# Reshaping a nanobody against ComFB

The target is late competence development protein ComFB from Kurthia, possibly a single domain of it.

Target sequence: MEQTVPLVNVTEEIVRGTVRFLLNGPEYPMYCSCAKCEAKISAIALNHLQSHYVVTAEDRDRAFEYLRQQAQLAELNRQVIHAIHIIGQNTHKSE

Starting nanobody, numbered sequentially along the chain: QVQLVESGGGLVQAGDSLRLSCAASGRTASILVMAWFRQAPGKEREFVAAINLFLDIAYYADSVRGRFTISKDNAKNTVNLRMNSLKSEDTAIYYCAANRAYYYKPYNRLDGYQYWGQGTQVTVSS

Co-folded model of the target and the binder:
């Protein structure tokens, strides 16, 4: 039952999930993977990426399909990697 | 909803190769990560491999690195697990798992996945 119109930013959903995936992987073992660090990294990346706000499930699916095309994925990946390097090993673990 | 169906399990000899497949159906567009877990008799379910469907990047448990390859077929919403150089300790039920983009839990944990298949048996005889 859908009683409200959800407002979803599909770029944010992909970026947040991708950041968590990378931070828990073997390429970034020195990086903190807590929710706060993931959010800080995601924010840096998202501020350099185009939002894709949608209000229906069908448009959400279309946005996911659009964003997985090669050119869009390459830019998303570049911004996520850059954001990891900006925040990463110098934040949580240096306290 | 998402349904996951595994196939390709069976009985093989040590040193053999086997290919498992997992097909995802339903509203699959926002699936971000697909993974394989396995459970040997009397043991807890353990992580095997995961792939991020948006980045085509895969991670592996140490016990299978170099022997197993996870891959995706975006056109079919299918992931495969190619298992080479099988050992008797690879004997287990293999489960396919998936999560959506907004779920964002660690890829190597059981609670990191919203959807699970029924499992397929792999038996490696020596």

Every structure and binding outcome here is computed rather than measured.

## CDR1 and CDR2 around the target's Thr18 and Phe21

The binder's Leu32, in CDR1, rests against Gly17 in a target helix. Does Leu32His favour binding or disfavour it?

The prediction favours it, and this mutant becomes the parent, the design that further substitutions build on. Histidine keeps the Gly17 contact, reaches the target's Ile14 and Thr18, and hydrogen bonds to Thr18. A polar side chain may suit the neighbourhood of that hydroxyl better than leucine does.

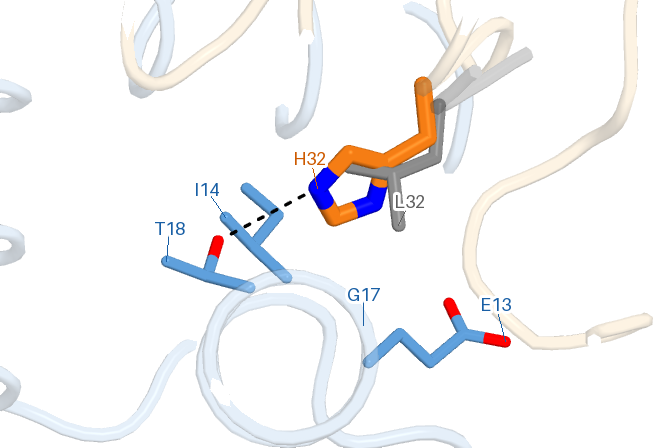
Leu32His, with the old side chain in gray, the new one in orange, and target residues Glu13, Ile14, Gly17 and Thr18 in blue. These views use one predicted model apiece and draw its polar contacts as dashes; the text goes by what most predictions agree on, which may be fewer bonds.

In CDR2, Leu55 touches the target's Thr18, Leu22 and Asn77. If the binder carried Leu55Val, would binding get stronger?

No, predicted binding stays about the same, and the parent is kept. Valine holds Thr18 and Asn77 but falls short of Leu22, and the binder's Tyr59 loses its hydrogen bond to target Glu27. A smaller hydrophobic residue seems adequate here.

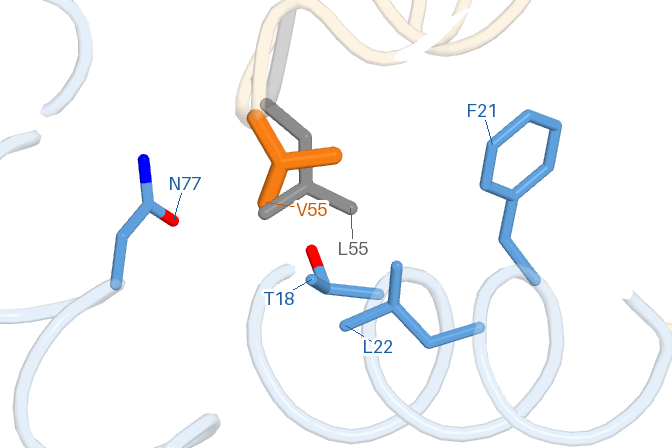
Leu55Val beside target residues Thr18, Phe21, Leu22 and Asn77.

Tyr59 of CDR2 lies across the target's Phe21 and loop residues Gly25, Pro26 and Glu27, hydrogen bonding to the last. Would a Tyr59Phe mutant bind better or worse than the parent?

Worse, according to the prediction. The ring keeps its other partners but loses Glu27 entirely, while the binder's His32 and Ala101 lose touch with target Ile14 and Glu13, respectively. The hydroxyl probably helps by extending the side chain along the loop.

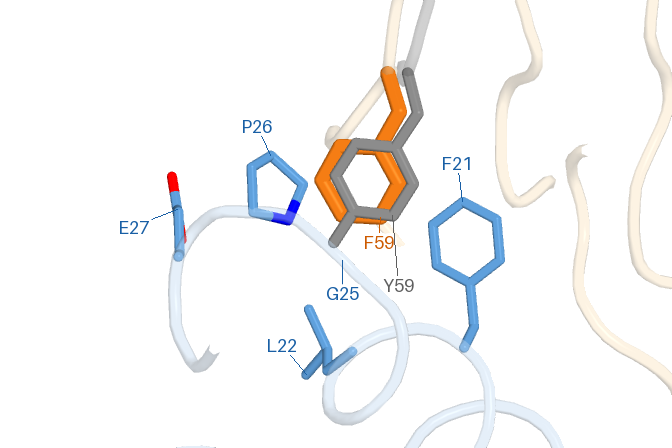
Tyr59Phe with the target's Phe21, Gly25, Pro26 and Glu27.

Had that same tyrosine, spanning the target's Phe21 and loop, been replaced through Tyr59Ile, would the binder hold on more firmly?

No, its modelled grip is far weaker. Isoleucine reaches only Phe21 and Gly25, and the hydrogen bond from binder His32 to target Thr18 disappears. A short, branched side chain seems a poor replacement for a long, flat ring.

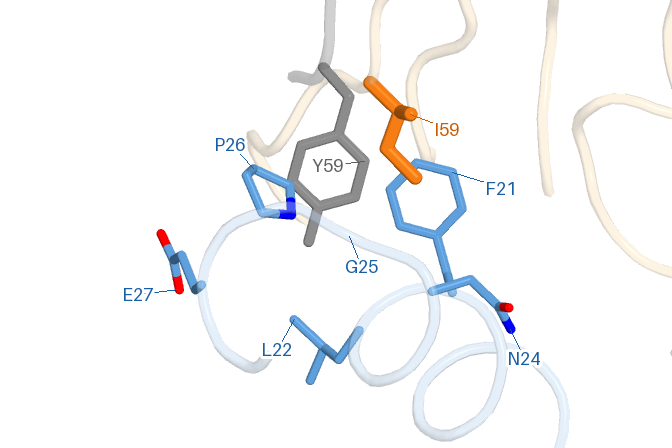
Tyr59Ile with target Phe21 and the stretch from Asn24 to Glu27.

Asn52, also in CDR2, sits against the target's Phe21. Does Asn52Glu help binding or hurt it?

It hurts predicted binding badly. Glutamate keeps Phe21 and even gains a hydrogen bond to target Thr18, although binder Tyr59 loses its bond to target Glu27. One plausible reason is that stripping water from a charged group beside an aromatic ring costs more than the new bond repays.

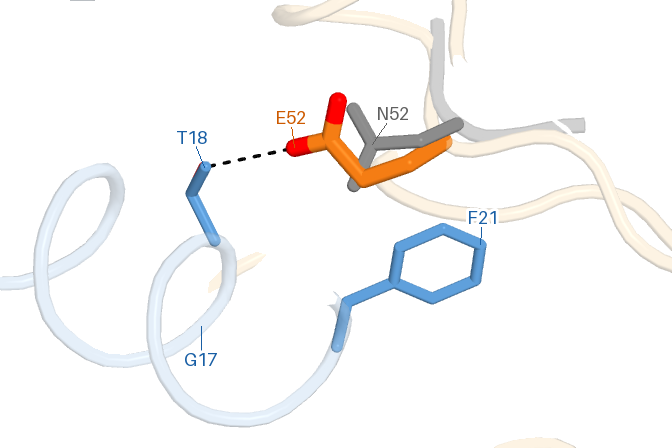
Asn52Glu near the target's Gly17, Thr18 and Phe21.

The parent still has Leu55 against target Thr18, Leu22 and Asn77. Would Leu55Lys strengthen binding?

No, binding is predicted to weaken. Lysine keeps those neighbours and adds the target's Ile81, but it brings a charge to a partly hydrophobic patch, which may explain why it fares worse than valine. Elsewhere, binder Lys76 ends up near target Arg68, a possible source of repulsion.

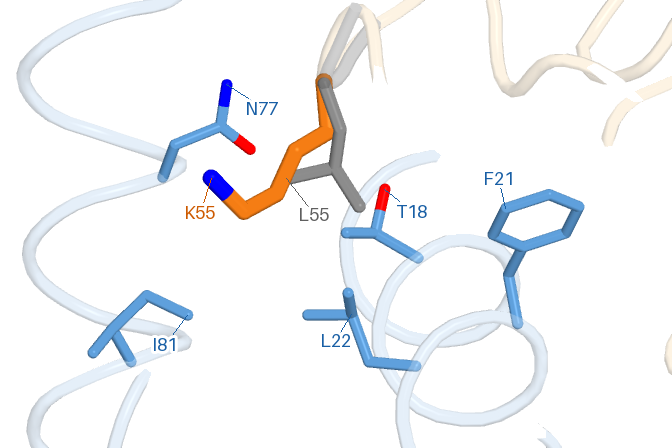
Leu55Lys among target residues Thr18, Phe21, Leu22, Asn77 and Ile81.

Tyr59Met puts a flexible chain where the binder's ring runs from target Phe21 to Glu27. Is this mutant a better or worse binder than the parent?

Far worse, in the model. Methionine touches the target's Phe21, Gly25 and Pro26, just as phenylalanine does, yet the penalty is larger. That suggests the ring's flat, rigid shape matters beyond which residues it reaches.

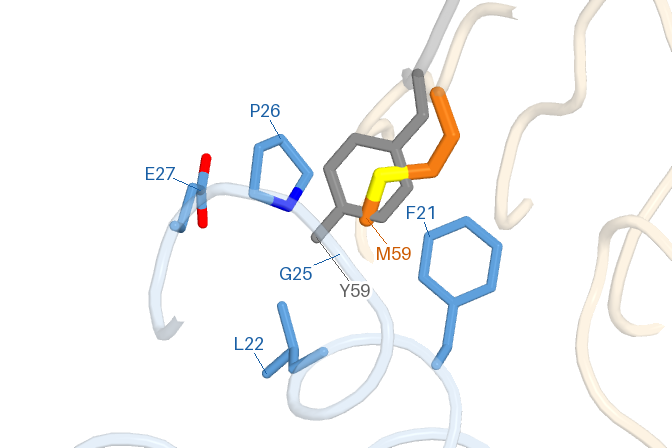
Tyr59Met facing target Phe21, Gly25, Pro26 and Glu27.

Val33 in CDR1 is another neighbour of the target's Phe21. With Val33Pro, would the binder hold on more tightly?

No, it is expected to hold much less tightly. Proline makes no consistent contact with the target, and a new hydrogen bond from binder Ser30 to target Arg60 does not make up the loss. Besides giving up Phe21, proline restricts the backbone and may distort the loop.

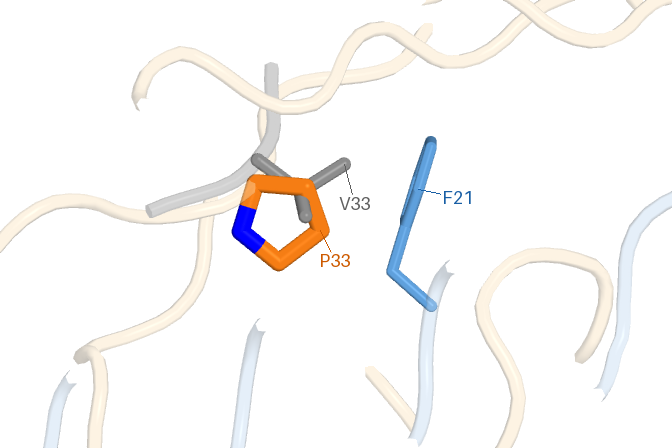
Val33Pro and the target's Phe21.

## CDR3 beside the target's Arg20

In the parent, Tyr104 of CDR3 leans on the target's Arg20. Does Tyr104Ser favour binding or disfavour it?

Neither, the prediction suggests, so tyrosine stays. Serine gives up that packing but hydrogen bonds to Arg20 through its backbone. Such a bond needs no ring, which may be why this tyrosine is dispensable.

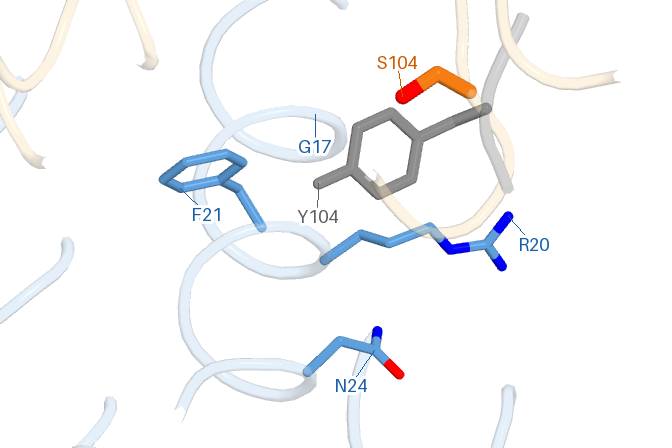
Tyr104Ser alongside target Gly17, Arg20, Phe21 and Asn24.

## CDR1 across the target's helices

The binder's Ser30 lies against target Phe64. If it were changed by Ser30Thr, would binding get stronger?

No, computed binding weakens. Threonine still meets Phe64, but binder His32 slips from target Ile14, and binder Ala101 from target Glu13. The extra methyl group may nudge the loops out of position.

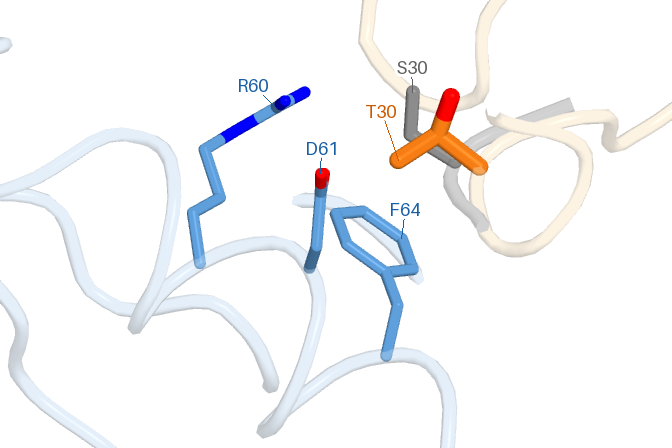
Ser30Thr next to the target's Arg60, Asp61 and Phe64.

Ser30Asn replaces the same serine beside target Phe64 with a longer polar residue. Does it bind better or worse than the parent?

Predicted binding drops. The Phe64 contact survives, and binder Tyr104 gains a backbone hydrogen bond to target Arg20, so the contacts do not explain the result. Together with threonine, it hints at limited room.

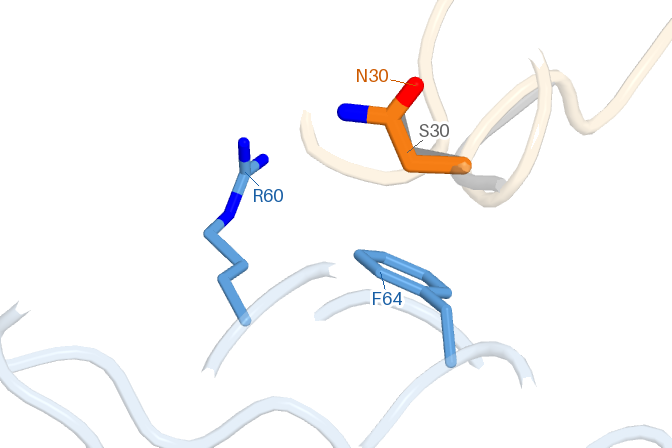
Ser30Asn with target Arg60 and Phe64.

The binder's Ala29 touches target Asp61 and Glu65, while its backbone hydrogen bonds to target Arg68. Would Ala29Gly give a firmer hold?

No, the modelled hold is looser. Glycine retains the backbone bond but loses Asp61 and Glu65, and binder Ile57 parts from target Phe21. Alanine's methyl group probably fills a small space and steadies the loop.

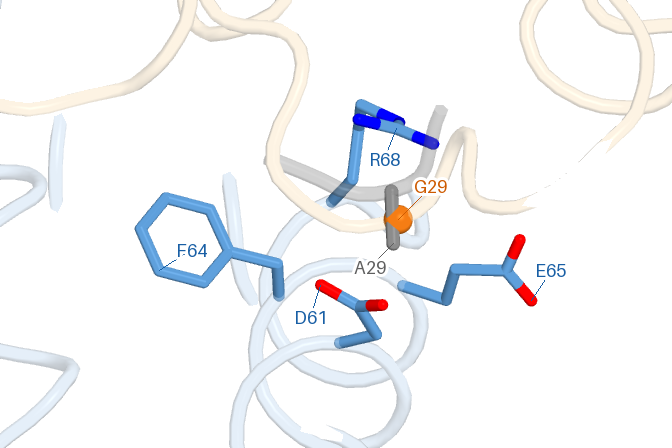
Ala29Gly opposite target Asp61, Phe64, Glu65 and Arg68.

Ala29Tyr puts a ring where that methyl group meets the target's Asp61 and Glu65. Does it work for binding or against it?

Strongly against it, by the prediction. Tyrosine touches both acidic residues, but the backbone bond to target Arg68 is gone, as is the bond between binder Tyr59 and target Glu27. The ring's bulk likely pushes CDR1 away from the helix.

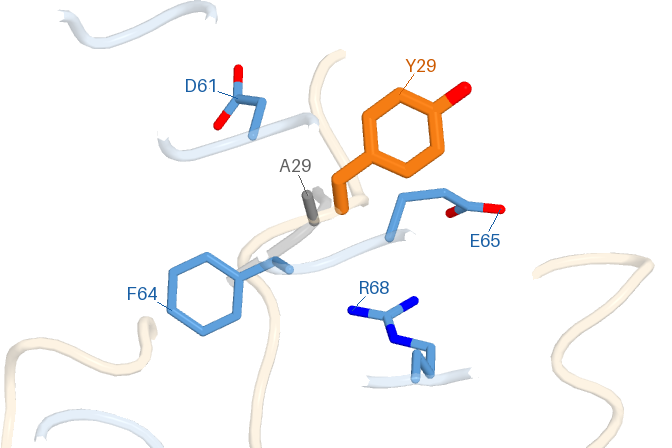
Ala29Tyr with the target's Asp61, Phe64, Glu65 and Arg68.

Ser30Ala removes the hydroxyl from the binder's serine next to target Phe64. Would binding get stronger?

No, it is predicted to stay about level, and the parent is unchanged. Alanine keeps the Phe64 contact, with some reshuffling in CDR2 and CDR3. Given the threonine and asparagine results, small size appears to matter more here than the hydroxyl.

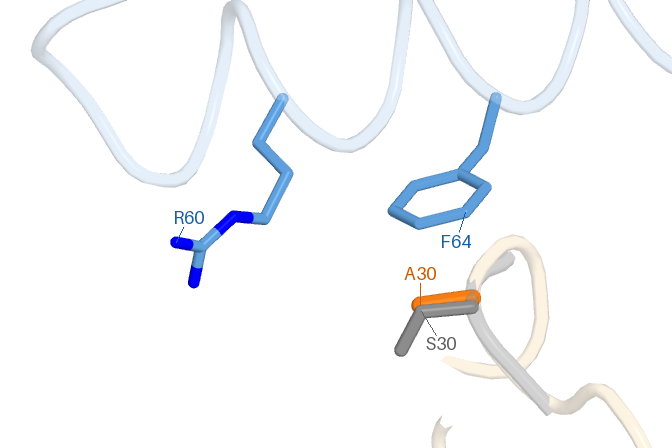
Ser30Ala beside target Arg60 and Phe64.

The parent's His32 contacts target Ile14, Gly17 and Thr18, with a hydrogen bond to Thr18. Would a His32Asn mutant bind better or worse?

Better: predicted binding improves, and this mutant becomes the parent. Asparagine only grazes Gly17, so its own contacts do not explain the gain. Elsewhere, binder Thr28 forms a backbone hydrogen bond to target Arg68. In CDR3, Tyr102 gains target Phe64, and Tyr104 trades packing against target Arg20 for Glu13, which Ala101 releases. Perhaps a compact polar residue lets the surrounding loops settle more favourably.

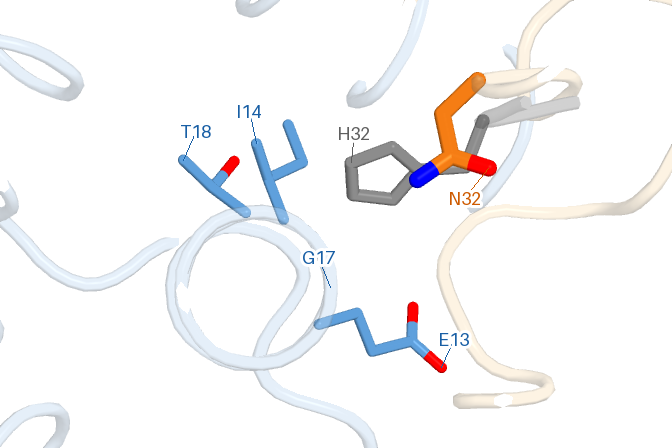
His32Asn near target Glu13, Ile14, Gly17 and Thr18.

In this new parent, Ala29 still meets the target's Asp61 and Glu65 and bonds to Arg68 through its backbone. With Ala29Ser, would the binder hold on more firmly?

No, about as firmly as before in the prediction, so alanine stays. Serine keeps Glu65 and Arg68 and hydrogen bonds to both the side chain and backbone of Asp61. It seems small enough to fit, but its new bonds may merely replace those it would make with water.

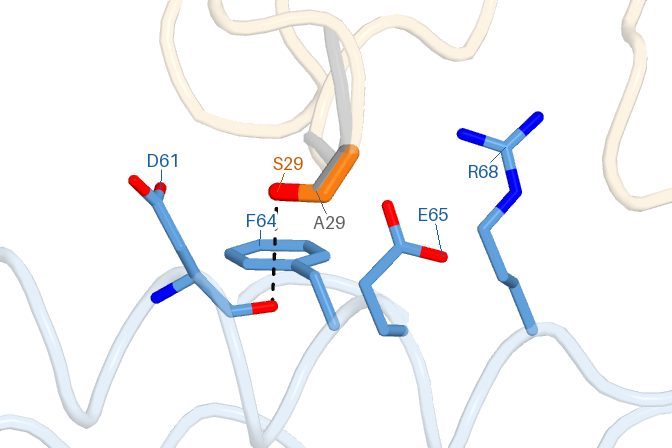
Ala29Ser among target residues Asp61, Phe64, Glu65 and Arg68.

## What the ComFB surface wants

The best design differs from the start only by Leu32Asn, reached by way of histidine. It is predicted to bind far better than the starting nanobody, and its interface is modelled with confidence.

Final sequence: QVQLVESGGGLVQAGDSLRLSCAASGRTASINVMAWFRQAPGKEREFVAAINLFLDIAYYADSVRGRFTISKDNAKNTVNLRMNSLKSEDTAIYYCAANRAYYYKPYNRLDGYQYWGQGTQVTVSS

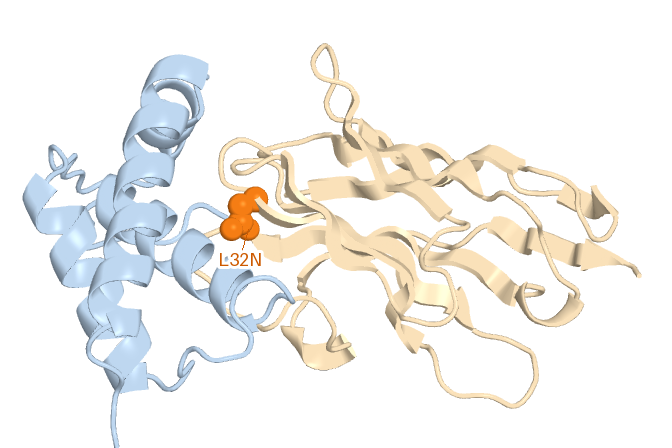
The final complex, with the target in pale blue, the binder in pale orange and the side chain introduced by Leu32Asn as orange spheres.

The predictions favour surrounding the target's Phe21 with uncharged binder residues: Val33, Asn52, Leu55, Ile57, Tyr59 and Tyr107. Position 59 does best with tyrosine, although its hydrogen bond to target Glu27 is absent from the final model. Position 55 accepts either leucine or valine.

Around the target's Phe64, they favour small side chains, alanine or serine, at binder positions 29 and 30, with the CDR1 backbone close enough to bond to target Arg68. The binder's Phe54, Ala101 and Tyr102 also meet Phe64, and its Arg27 forms a salt bridge with target Asp61, though no mutant tests these positions. At binder position 32, asparagine does best despite making little contact, while position 104 can do without its ring.

The modelled results argue against glutamate at binder position 52, lysine at 55, proline at 33, non-aromatic residues at 59, glycine or a bulky ring at 29, and side chains larger than serine at 30. On this surface, a suitable size and polarity appear to count for more than an added hydrogen bond.